The target is small ribosomal subunit protein bS6 from Sediminispirochaeta, and the binder is a nanobody.

Target sequence: MRTYELTTIFKMSDEEFSKGKEFVSAELEKAGATIKSQEDKGIREFAYPIKKEKRGRYLYLETELNPAKVIDLERAFLLSDSVLKFLFVKKES

Starting nanobody, numbered sequentially from its first residue: QVQLVESGGGSVQPGGSLRLSCVVSGYTLSTRYIGWFRQVPGKGLEWVSGINLSLGSTYYADSVKGRFTISQDNAKNTVYLQMNSLKPEDTAMYYCAADPFMTRDADGFDYWGKGTQVTVSS

Predicted complex (target, then binder):
């Protein structure tokens, strides 16, 4: 088990955000993950607002899971219509 | 300012190999994910491969899985695409692209190289 930071980005509407959040939670549960914390960062412009002014609703999570499951989660999120963008980062000390 | 420069393209016979390079300058937290895309004239961009630079995890389109390998050399700020067992249908302009987040949608990448041509023909 290892701790990861996971940023997920969803469509802005409350309905799409709720659907996306439920999808992410379900996939994490399927992988045997523990959600240690989560924070709704609200609606934000994407990290590079220069050429595209794209906005999304950001959910930041700290999650503990088996590293062997991360690739399966990444594939599930890539195929999802509910998750616009995401990134797992190892939480190293 | 993030810049991406591709190189390593060229002409090869079917079954041949090429290694593409994508040199990333201005590397910051905003360049956590590198994707390779390709485009045949008159068609849209096709996602080929990607690498999560934080985890080192790698991803491939089904059409190239088993033949292409993406890797990174952080000391040189370079991402490679090793292309083996090349086929005529791999002929395309190949682009690397950078984004802080993972996606397969070309519209989701803000930083792009100018491309390098790969031609596979007998």
């Amino acid at each position: 088990m290892r701790t990861y930071e996971l940023t997920t980005i969803f469509k802005m509407s409350d309905e799409e955000f709720s659907k996306g959040k439920e999808f992410v939670s379900a996939e994490l549960e399927k992988a045997g993950a523990t959600i240690k914390s989560q924070e709704d960062k609200g609606i934000r412009e994407f990290a590079y607002p220069i050429k595209k002014e794209k906005r999304g609703r950001y959910l930041y999570l700290e999650t503990e899971l088996n590293p062997a499951k991360v690739i399966d989660l990444e594939r599930a999120f890539l195929l999802s219509d509910s998750v616009l963008k995401f990134l797992f980062v190892k939480k190293e000390s | 300012q993030v810049q991406l420069v591709e190189s390593g393209g060229g002409s090869v016979q079917p079954g041949g190999s090429l290694r593409l390079s994508c040199v990333v300058s201005g590397y910051t937290l905003s360049t956590r994910y590198i994707g390779w895309f390709r485009q045949v004239p008159g068609k849209g961009l096709e996602w080929v491969s990607g690498i999560n630079l934080s985890l080192g995890s790698t991803y491939y389109a089904d059409s190239v899985k088993g033949r292409f390998t993406i890797s990174q050399d952080n000391a040189k700020n370079t991402v490679y695409l090793q292309m083996n067992s090349l086929k005529p249908e791999d002929t395309a302009m190949y682009y690397c692209a950078a984004d802080p987040f993972m996606t397969r949608d070309a519209d989701g990448f803000d930083y792009w190289g100018k491309g390098t041509q790969v031609t596979v023909s007998s």

Every structure and every gain or loss below is computed by a model that predicts complexes and rates their interfaces; nothing has been measured at the bench.

## Variant 1: Arg32→Pro

Arg32 sits in CDR1 of the nanobody, where its side chain lies against the target's Leu87. This substitution swaps a long, charged side chain for a compact, uncharged one.

The variant scores level with the incumbent, so the starting design stays. Pro32 still touches Leu87, although Met102 in CDR3 loses its own contact with that leucine. Leucine offers a positive charge no partner, which may be why losing the charge costs so little.

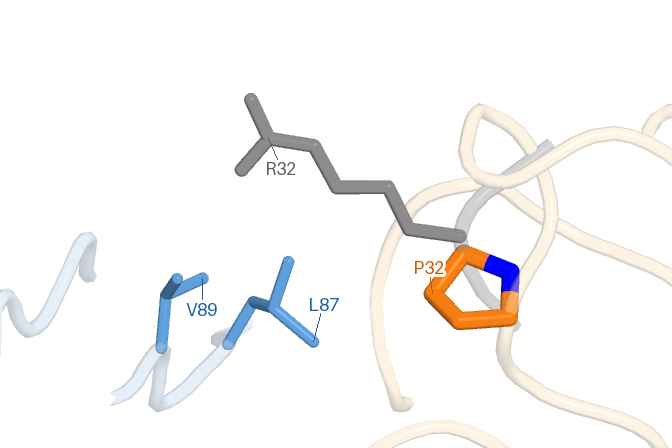
Arg32→Pro in close-up, with the old side chain in gray, the new one in orange and the target's Leu87 and Val89 in blue. Each close-up shows one of several predicted models, with close polar atoms joined by dashes; the text goes by what most predictions agree on, which may be fewer bonds.

## Variant 2: Asp110→Tyr

Asp110 is near the end of CDR3 and only brushes the target's Tyr48. The substitution replaces a small acid with a large aromatic side chain.

Predicted binding is essentially unchanged, and the incumbent is kept. Tyr110 does make fuller contact with Tyr48, as one aromatic residue can with another, yet the score doesn't follow. The contacts don't say why.

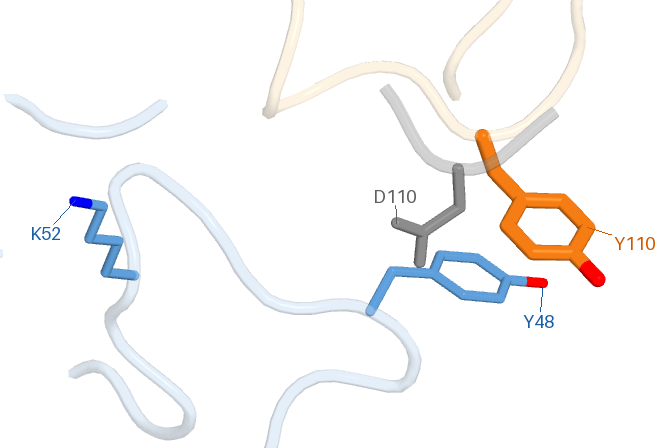
Asp110→Tyr in close-up, drawn with Tyr48 and Lys52 of the target.

## Variant 3: Tyr59→Lys/Gly108→Tyr

Tyr59, in CDR2, rests on the target's Ile71 and Glu74 and also hydrogen-bonds to Glu74. Gly108, in CDR3, uses its backbone to hydrogen-bond with the target's Lys85. One substitution removes an aromatic ring, and the other adds one.

The modelled interface deteriorates badly, and the pair is dropped. Neither new side chain gets a placement reliable enough to interpret. Lysine can still pair with Glu74 but has no ring to lay on Ile71, which may be part of the cost; the damage can't be divided between the two positions.

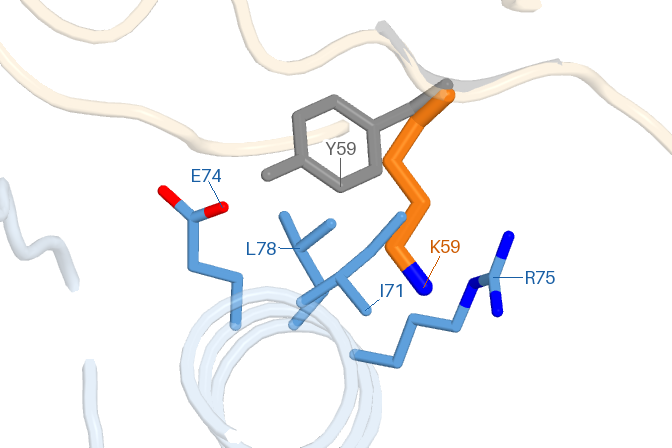
Tyr59→Lys, with the variant laid onto the earlier design's pose, near Ile71, Glu74, Arg75 and Leu78 of the target.

## Variant 4: Gly108→Ser/Tyr111→Trp

Gly108 is tried again, this time with a much smaller side chain. Tyr111, also in CDR3, just grazes the target's Tyr48 and becomes a larger aromatic residue.

There is no meaningful change in score, and the incumbent remains in place. Ser108 keeps the hydrogen bond to Lys85, as might be expected when the bond comes from the backbone and the added side chain is small. Trp111 now leans on the target's Ile50, with no visible benefit.

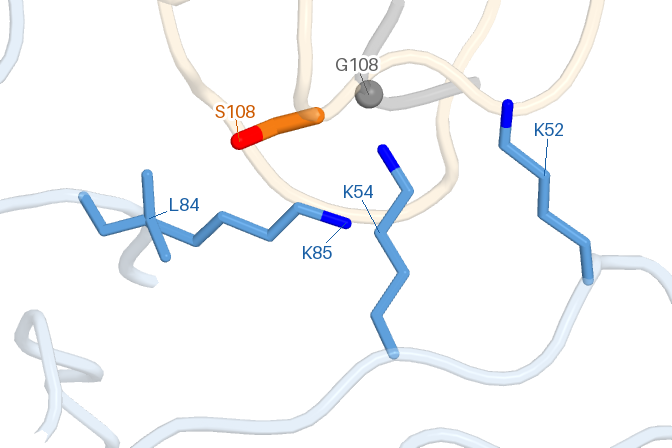
Gly108→Ser in close-up, with Lys52, Lys54, Leu84 and Lys85 of the target.

## Variant 5: Phe101→Ile/Tyr111→Met

Phe101 has the broadest set of contacts in CDR3: the target's Thr7, Ile9, Tyr58, Lys85, Phe86 and Leu87. Ile is also hydrophobic, but smaller and without a ring. Tyr111, which barely reaches Tyr48, becomes a flexible Met.

This pair is predicted to destabilize the complex severely, and it is not carried forward. The model gives no dependable position for either new residue. Since Phe101 has far more contact to lose than Tyr111, the missing aromatic surface is the likelier cause, though the pair doesn't prove it.

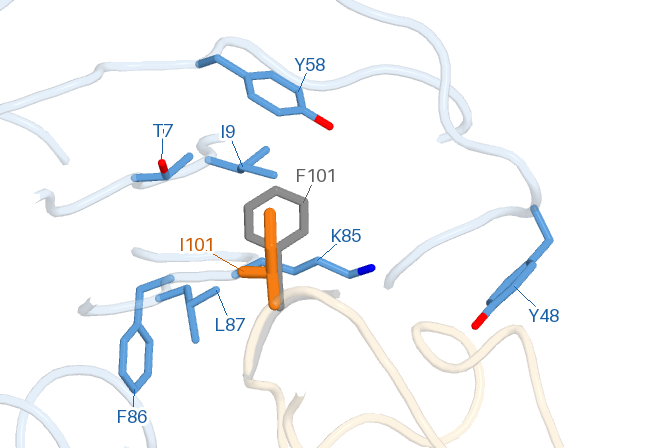
Phe101→Ile in close-up, surrounded by the target's Thr7, Ile9, Tyr48, Tyr58, Lys85, Phe86 and Leu87.

## Variant 6: Arg104→Tyr

Arg104 is a CDR3 residue whose side chain lies along the target's Leu78 and Leu79. Tyr could also cover leucines, but with a bulky ring in place of a slender charged chain.

Predicted binding is weaker, and Arg104 stays. This is a single substitution, so the loss belongs to it. No trustworthy pose shows where Tyr104 goes; a tentative reading is that the rigid ring doesn't fit where the arginine chain did.

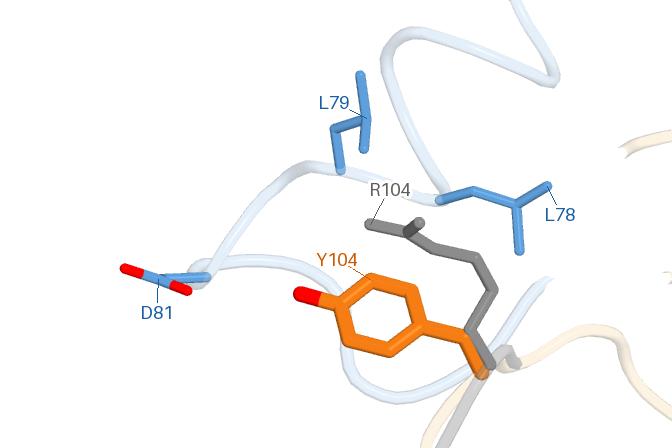
Arg104→Tyr in close-up, with Leu78, Leu79 and Asp81 of the target.

## Variant 7: Asp99→Ser/Pro100→Glu/Arg104→Pro/Phe109→Tyr

Four CDR3 residues change together. Asp99 forms a salt bridge with the target's Lys85, Pro100 touches Tyr48, and Arg104 covers Leu78 and Leu79. Phe109 has no lasting contact with the target.

The variant scores below the incumbent and is set aside. None of the four new side chains is placed with confidence. Ser99 carries no charge with which to answer Lys85, a plausible contributor, but with four changes at once the loss can't be assigned.

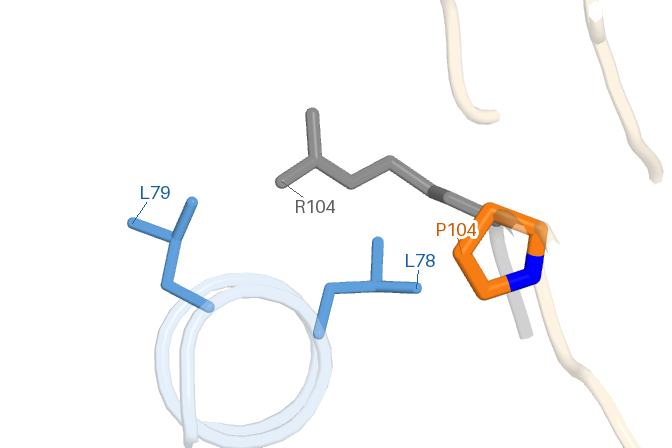
Arg104→Pro in close-up, with Leu78 and Leu79 of the target.

## Variant 8: Phe101→Val/Arg104→Val

Both residues are familiar: Phe101 with its wide contact around Phe86 and Leu87, and Arg104 along Leu78 and Leu79. Each becomes the same short, branched, hydrophobic side chain.

The predicted loss is large, and the incumbent survives again. As before, the new residues have no pose worth interpreting. Val is even smaller than Ile and can't cover what Phe101 covers, which probably matters, but Arg104 is lost at the same time.

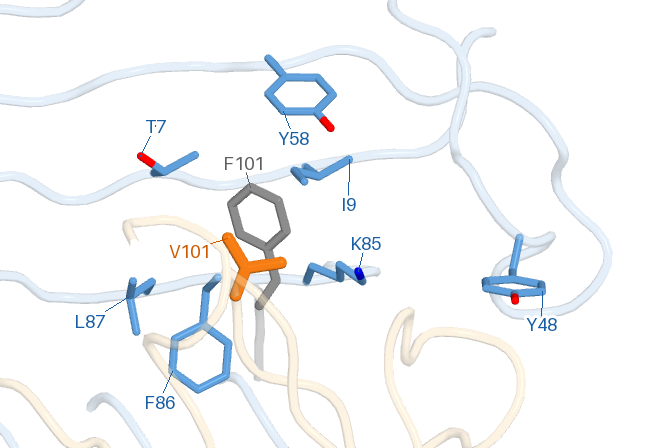
Phe101→Val in close-up, with the target's Thr7, Ile9, Tyr48, Tyr58, Lys85, Phe86 and Leu87.

## Variant 9: Arg32→Leu/Pro100→Glu

Arg32 returns, now replaced by a hydrophobic residue that might suit the target's Leu87. Pro100, which touches Tyr48, becomes an acid.

Predicted binding holds steady, so nothing is carried forward. Leu32 has no lasting contact, and Glu100 merely grazes Leu87. Elsewhere, Ser57 reaches Ile71, Arg104 forms a salt bridge with the target's Asp81, and Asp105 meets Lys51. Against that, Asn52 loses its hydrogen bond to the backbone of Phe88, and Leu55 leaves Tyr4 and Phe88. These gains and losses may roughly cancel.

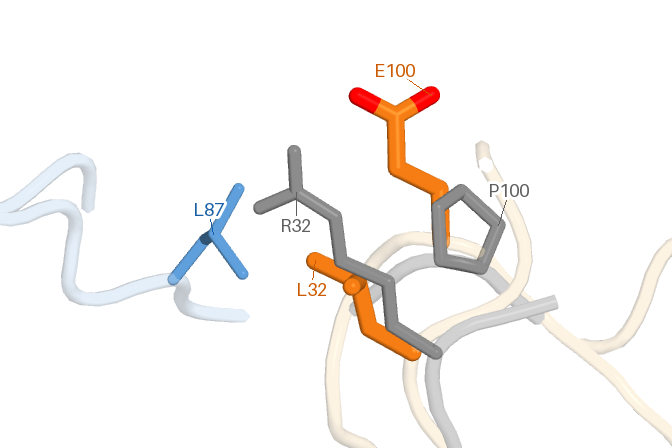
Arg32→Leu/Pro100→Glu, with the old binder laid onto the new pose, near the target's Leu87.

## Variant 10: Asn52→Ile/Thr58→Asp

Asn52, in CDR2, hydrogen-bonds to the side chain of the target's Glu74 and to the backbone of Phe88. Thr58, in the same loop, hardly meets Ile71. The first becomes purely hydrophobic, the second negatively charged.

The modelled interface deteriorates, and both original residues stay. Neither replacement is confidently positioned. Ile has no polar group to replace the hydrogen bonds of Asn52, a reasonable partial explanation, although Asp58 can't be cleared.

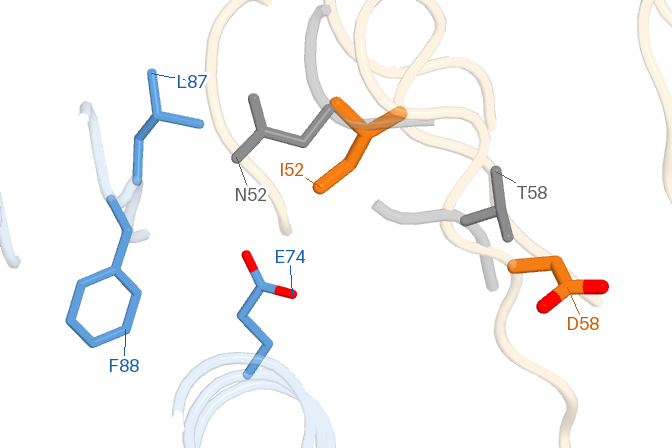
Asn52→Ile/Thr58→Asp in close-up, with Glu74, Leu87 and Phe88 of the target.

## Variant 11: Leu55→Ile

Leu55 is a CDR2 residue lying against the target's Tyr4, Phe88, Val89 and Lys90. The substitution keeps the size and the hydrophobic character and changes only the shape.

The score barely moves, and Leu55 is retained. Ile55 still meets Phe88, Val89 and Lys90, and trades Tyr4 for Val70. Such similar side chains would be expected to do much the same job.

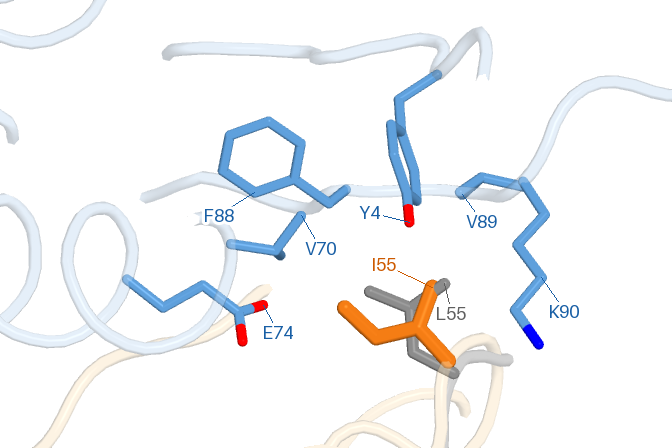
Leu55→Ile in close-up, with Tyr4, Val70, Glu74, Phe88, Val89 and Lys90 of the target.

## Variant 12: Ser54→Gly/Tyr111→Ile

Ser54, in CDR2, touches the target's Val89. Tyr111 has only its faint contact with Tyr48. Both side chains get smaller.

This variant is on a par with the incumbent, which is kept. Neither Gly54 nor Ile111 holds on to the target. Asn52 also loses its hydrogen bond to the Phe88 backbone, Leu55 its contact with Tyr4, and Met102 its contact with Leu87. The contacts alone would suggest a weaker interface, so they don't explain the level score.

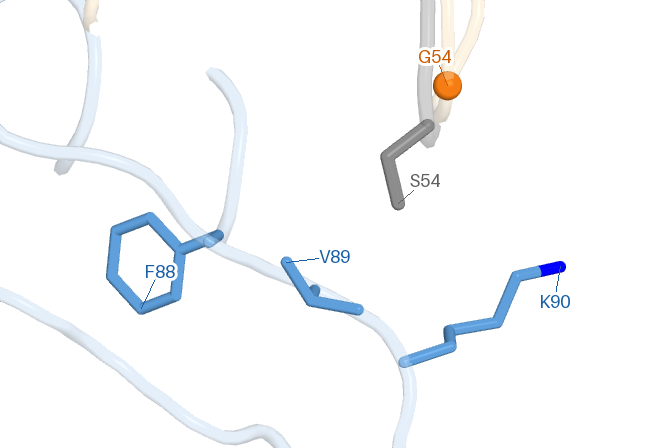
Ser54→Gly in close-up, with Phe88, Val89 and Lys90 of the target.

## Variant 13: Tyr33→Phe

Tyr33 is in CDR1 and makes no steady contact with the target. The substitution removes one hydroxyl group and leaves the ring.

Predicted binding is stronger, and Phe33 enters the incumbent. Its ring now packs against the target's Leu78, and Ser57 gains contact with Ile71. Asn52 gives up its bond to the Phe88 backbone, and Leu55 moves off Tyr4 and Phe88. Without the hydroxyl, the ring is less polar and probably better suited to a leucine.

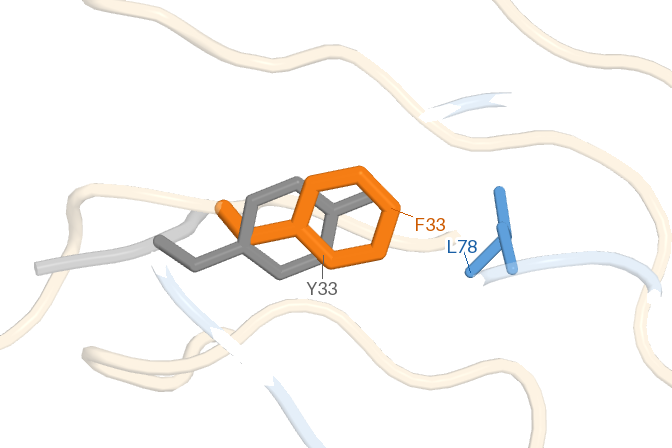
Tyr33→Phe in close-up, beside Leu78 of the target.

## Variant 14: Asn52→Asp/Arg104→Thr

In the new incumbent, Asn52 hydrogen-bonds to Glu74. Arg104 covers Leu78 and Leu79 and hydrogen-bonds to their backbone. Asp52 would bring a negative charge, while Thr104 is short and uncharged.

The pair scores far below the incumbent and is rejected. The model can't place either residue reliably. An acid at 52 would face the acid Glu74, and that repulsion is a likely factor, but Arg104 is missing too.

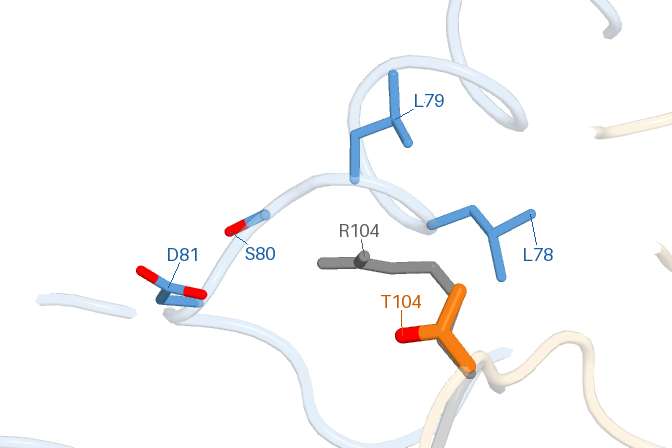
Arg104→Thr, with the variant laid onto the earlier design's pose, near Leu78, Leu79, Ser80 and Asp81 of the target.

## Variant 15: Ser57→Asn/Arg104→Trp

Ser57, in CDR2, touches Ile71 and hydrogen-bonds to Glu74. Arg104 has the leucine contacts and backbone bonds just described. Asn is a larger polar residue, and Trp is the bulkiest aromatic.

A heavy loss is predicted, and the incumbent stands. Neither new side chain has a credible pose. Trp104 may simply be too bulky, as Tyr104 may have been, but Asn57 could share the blame.

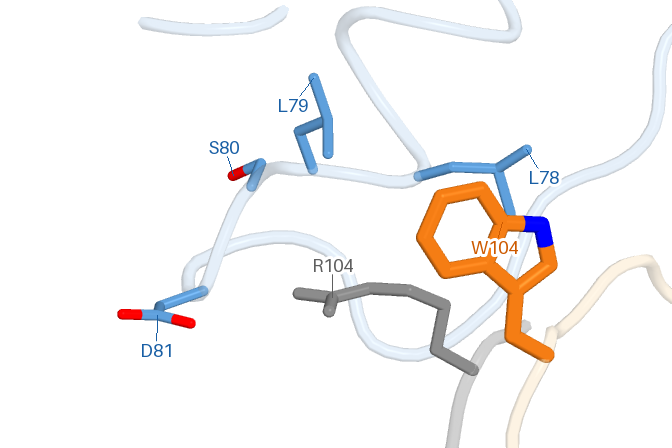
Arg104→Trp in close-up, with Leu78, Leu79, Ser80 and Asp81 of the target.

## Variant 16: Leu55→Tyr/Tyr59→His

In the incumbent, Leu55 has only faint contact with Val70 and Glu74. Tyr59 hydrogen-bonds to Glu74 and lies against Glu74, Arg75 and Leu78. One position gains a ring with a hydroxyl; the other exchanges a large ring for a smaller one.

The modelled interface improves, and both substitutions are carried forward. Tyr55 reaches Tyr4, Phe88 and Lys90, with hydrogen bonds to the backbone of the last two. His59 keeps all the contacts of Tyr59. The new contacts come from Tyr55, but the pair doesn't show which change earns the gain.

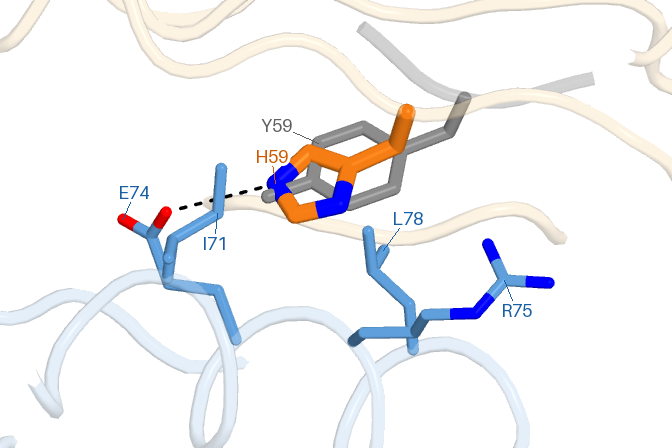
Tyr59→His in close-up, with Ile71, Glu74, Arg75 and Leu78 of the target.

## Variant 17: Tyr55→Leu/Asp105→Tyr

Tyr55, with the contacts just listed, goes back to the original Leu. Asp105, in CDR3, touches the target's Lys51 and becomes Tyr.

The new pair scores above the incumbent and replaces it. Leu55 keeps only Lys90. Tyr105 touches Lys51 and Leu84 and hydrogen-bonds to Asp81 and the backbone of Ser80, while His59 gains Ile71. The contacts added by Tyr105 may outweigh those lost at 55, though the two changes aren't tested apart.

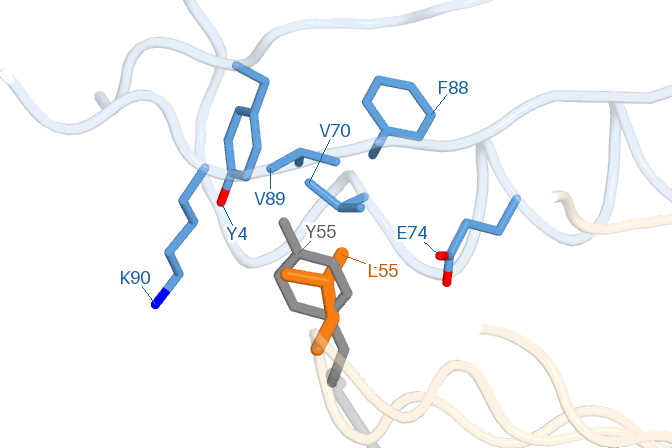
Tyr55→Leu in close-up, with Tyr4, Val70, Glu74, Phe88, Val89 and Lys90 of the target.

## Variant 18: Leu29→Ser/Asn52→Arg/Arg104→Ile/Tyr105→Asp

Leu29, in CDR1, has no steady target contact. Asn52 hydrogen-bonds to Glu74. Arg104 covers Leu78 and Leu79, bonds to their backbone and forms a salt bridge with Asp81. Tyr105 has the contacts just gained, and here it returns to Asp.

This combination is predicted to stabilize the complex further, and it becomes the incumbent. Arg52 touches Leu87 and hydrogen-bonds to the Phe88 backbone. Ile104 keeps only Leu78, while Ser29 and Asp105 have no steady contact. The longer, polar Arg52 may help by reaching that backbone, but no single change can take the credit.

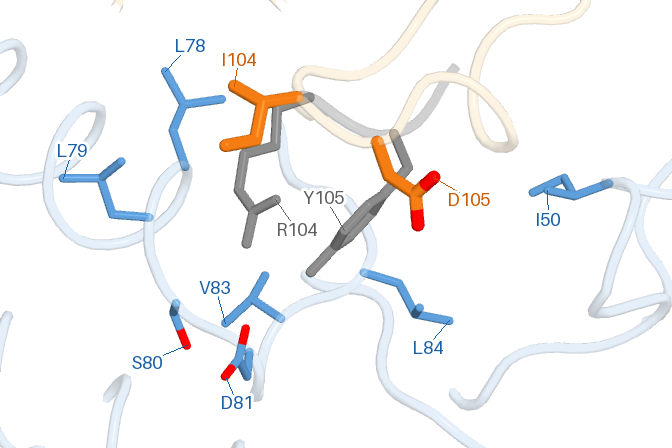
Arg104→Ile/Tyr105→Asp in close-up, with Ile50, Leu78, Leu79, Ser80, Asp81, Val83 and Leu84 of the target.

## The final design

The last variant is the overall best, with predicted binding far stronger than the start. It differs from the starting design by Leu29→Ser, Tyr33→Phe, Asn52→Arg, Tyr59→His and Arg104→Ile.

Final nanobody: QVQLVESGGGSVQPGGSLRLSCVVSGYTSSTRFIGWFRQVPGKGLEWVSGIRLSLGSTHYADSVKGRFTISQDNAKNTVYLQMNSLKPEDTAMYYCAADPFMTIDADGFDYWGKGTQVTVSS

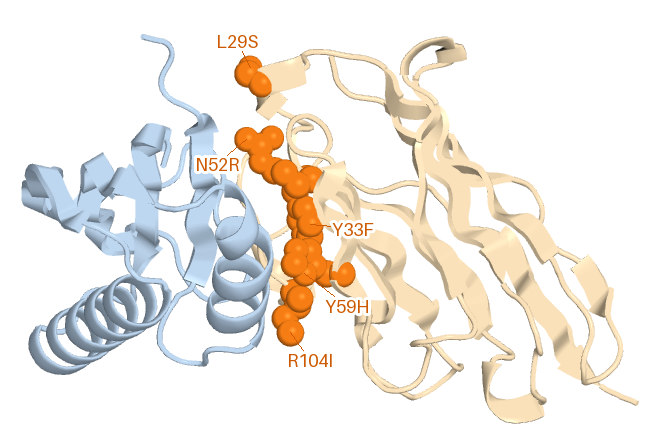
The whole final complex, with the target in pale blue, the binder in pale orange and the side chains that differ from the start as orange spheres.

## What this target wants from a binder

The predictions favor a large aromatic residue at 101, against the target's Phe86, Leu87 and Ile9. Ile and Val there both accompany large losses, though each came with a second change. Phe at 33 is the clearest gain, since it was tested alone.

Around Glu74, they favor side chains that can hydrogen-bond: Ser57, and an aromatic, polar residue at 59, where His does well and Lys appears in a failed pair. At 52, Asn and Arg are both workable, while Ile and Asp appear only in weaker variants. Keeping Asp99 opposite Lys85 makes sense on charge, though its loss was only tested among four changes.

Position 104 needs care. Tyr alone weakens predicted binding, and Pro, Val, Thr and Trp all sit in losing combinations. Ile succeeds only alongside three other changes, so it isn't a proven swap by itself.

Positions 32 and 55 look forgiving, and 108 seems to accept Ser, while Tyr there belongs to a failed pair. Extra contact from 110 or 111 brings no predicted gain. More contacts don't reliably mean a better score here, so the safest plan is to protect Phe101 and the polar groups facing Glu74, and to test changes at 104 one at a time.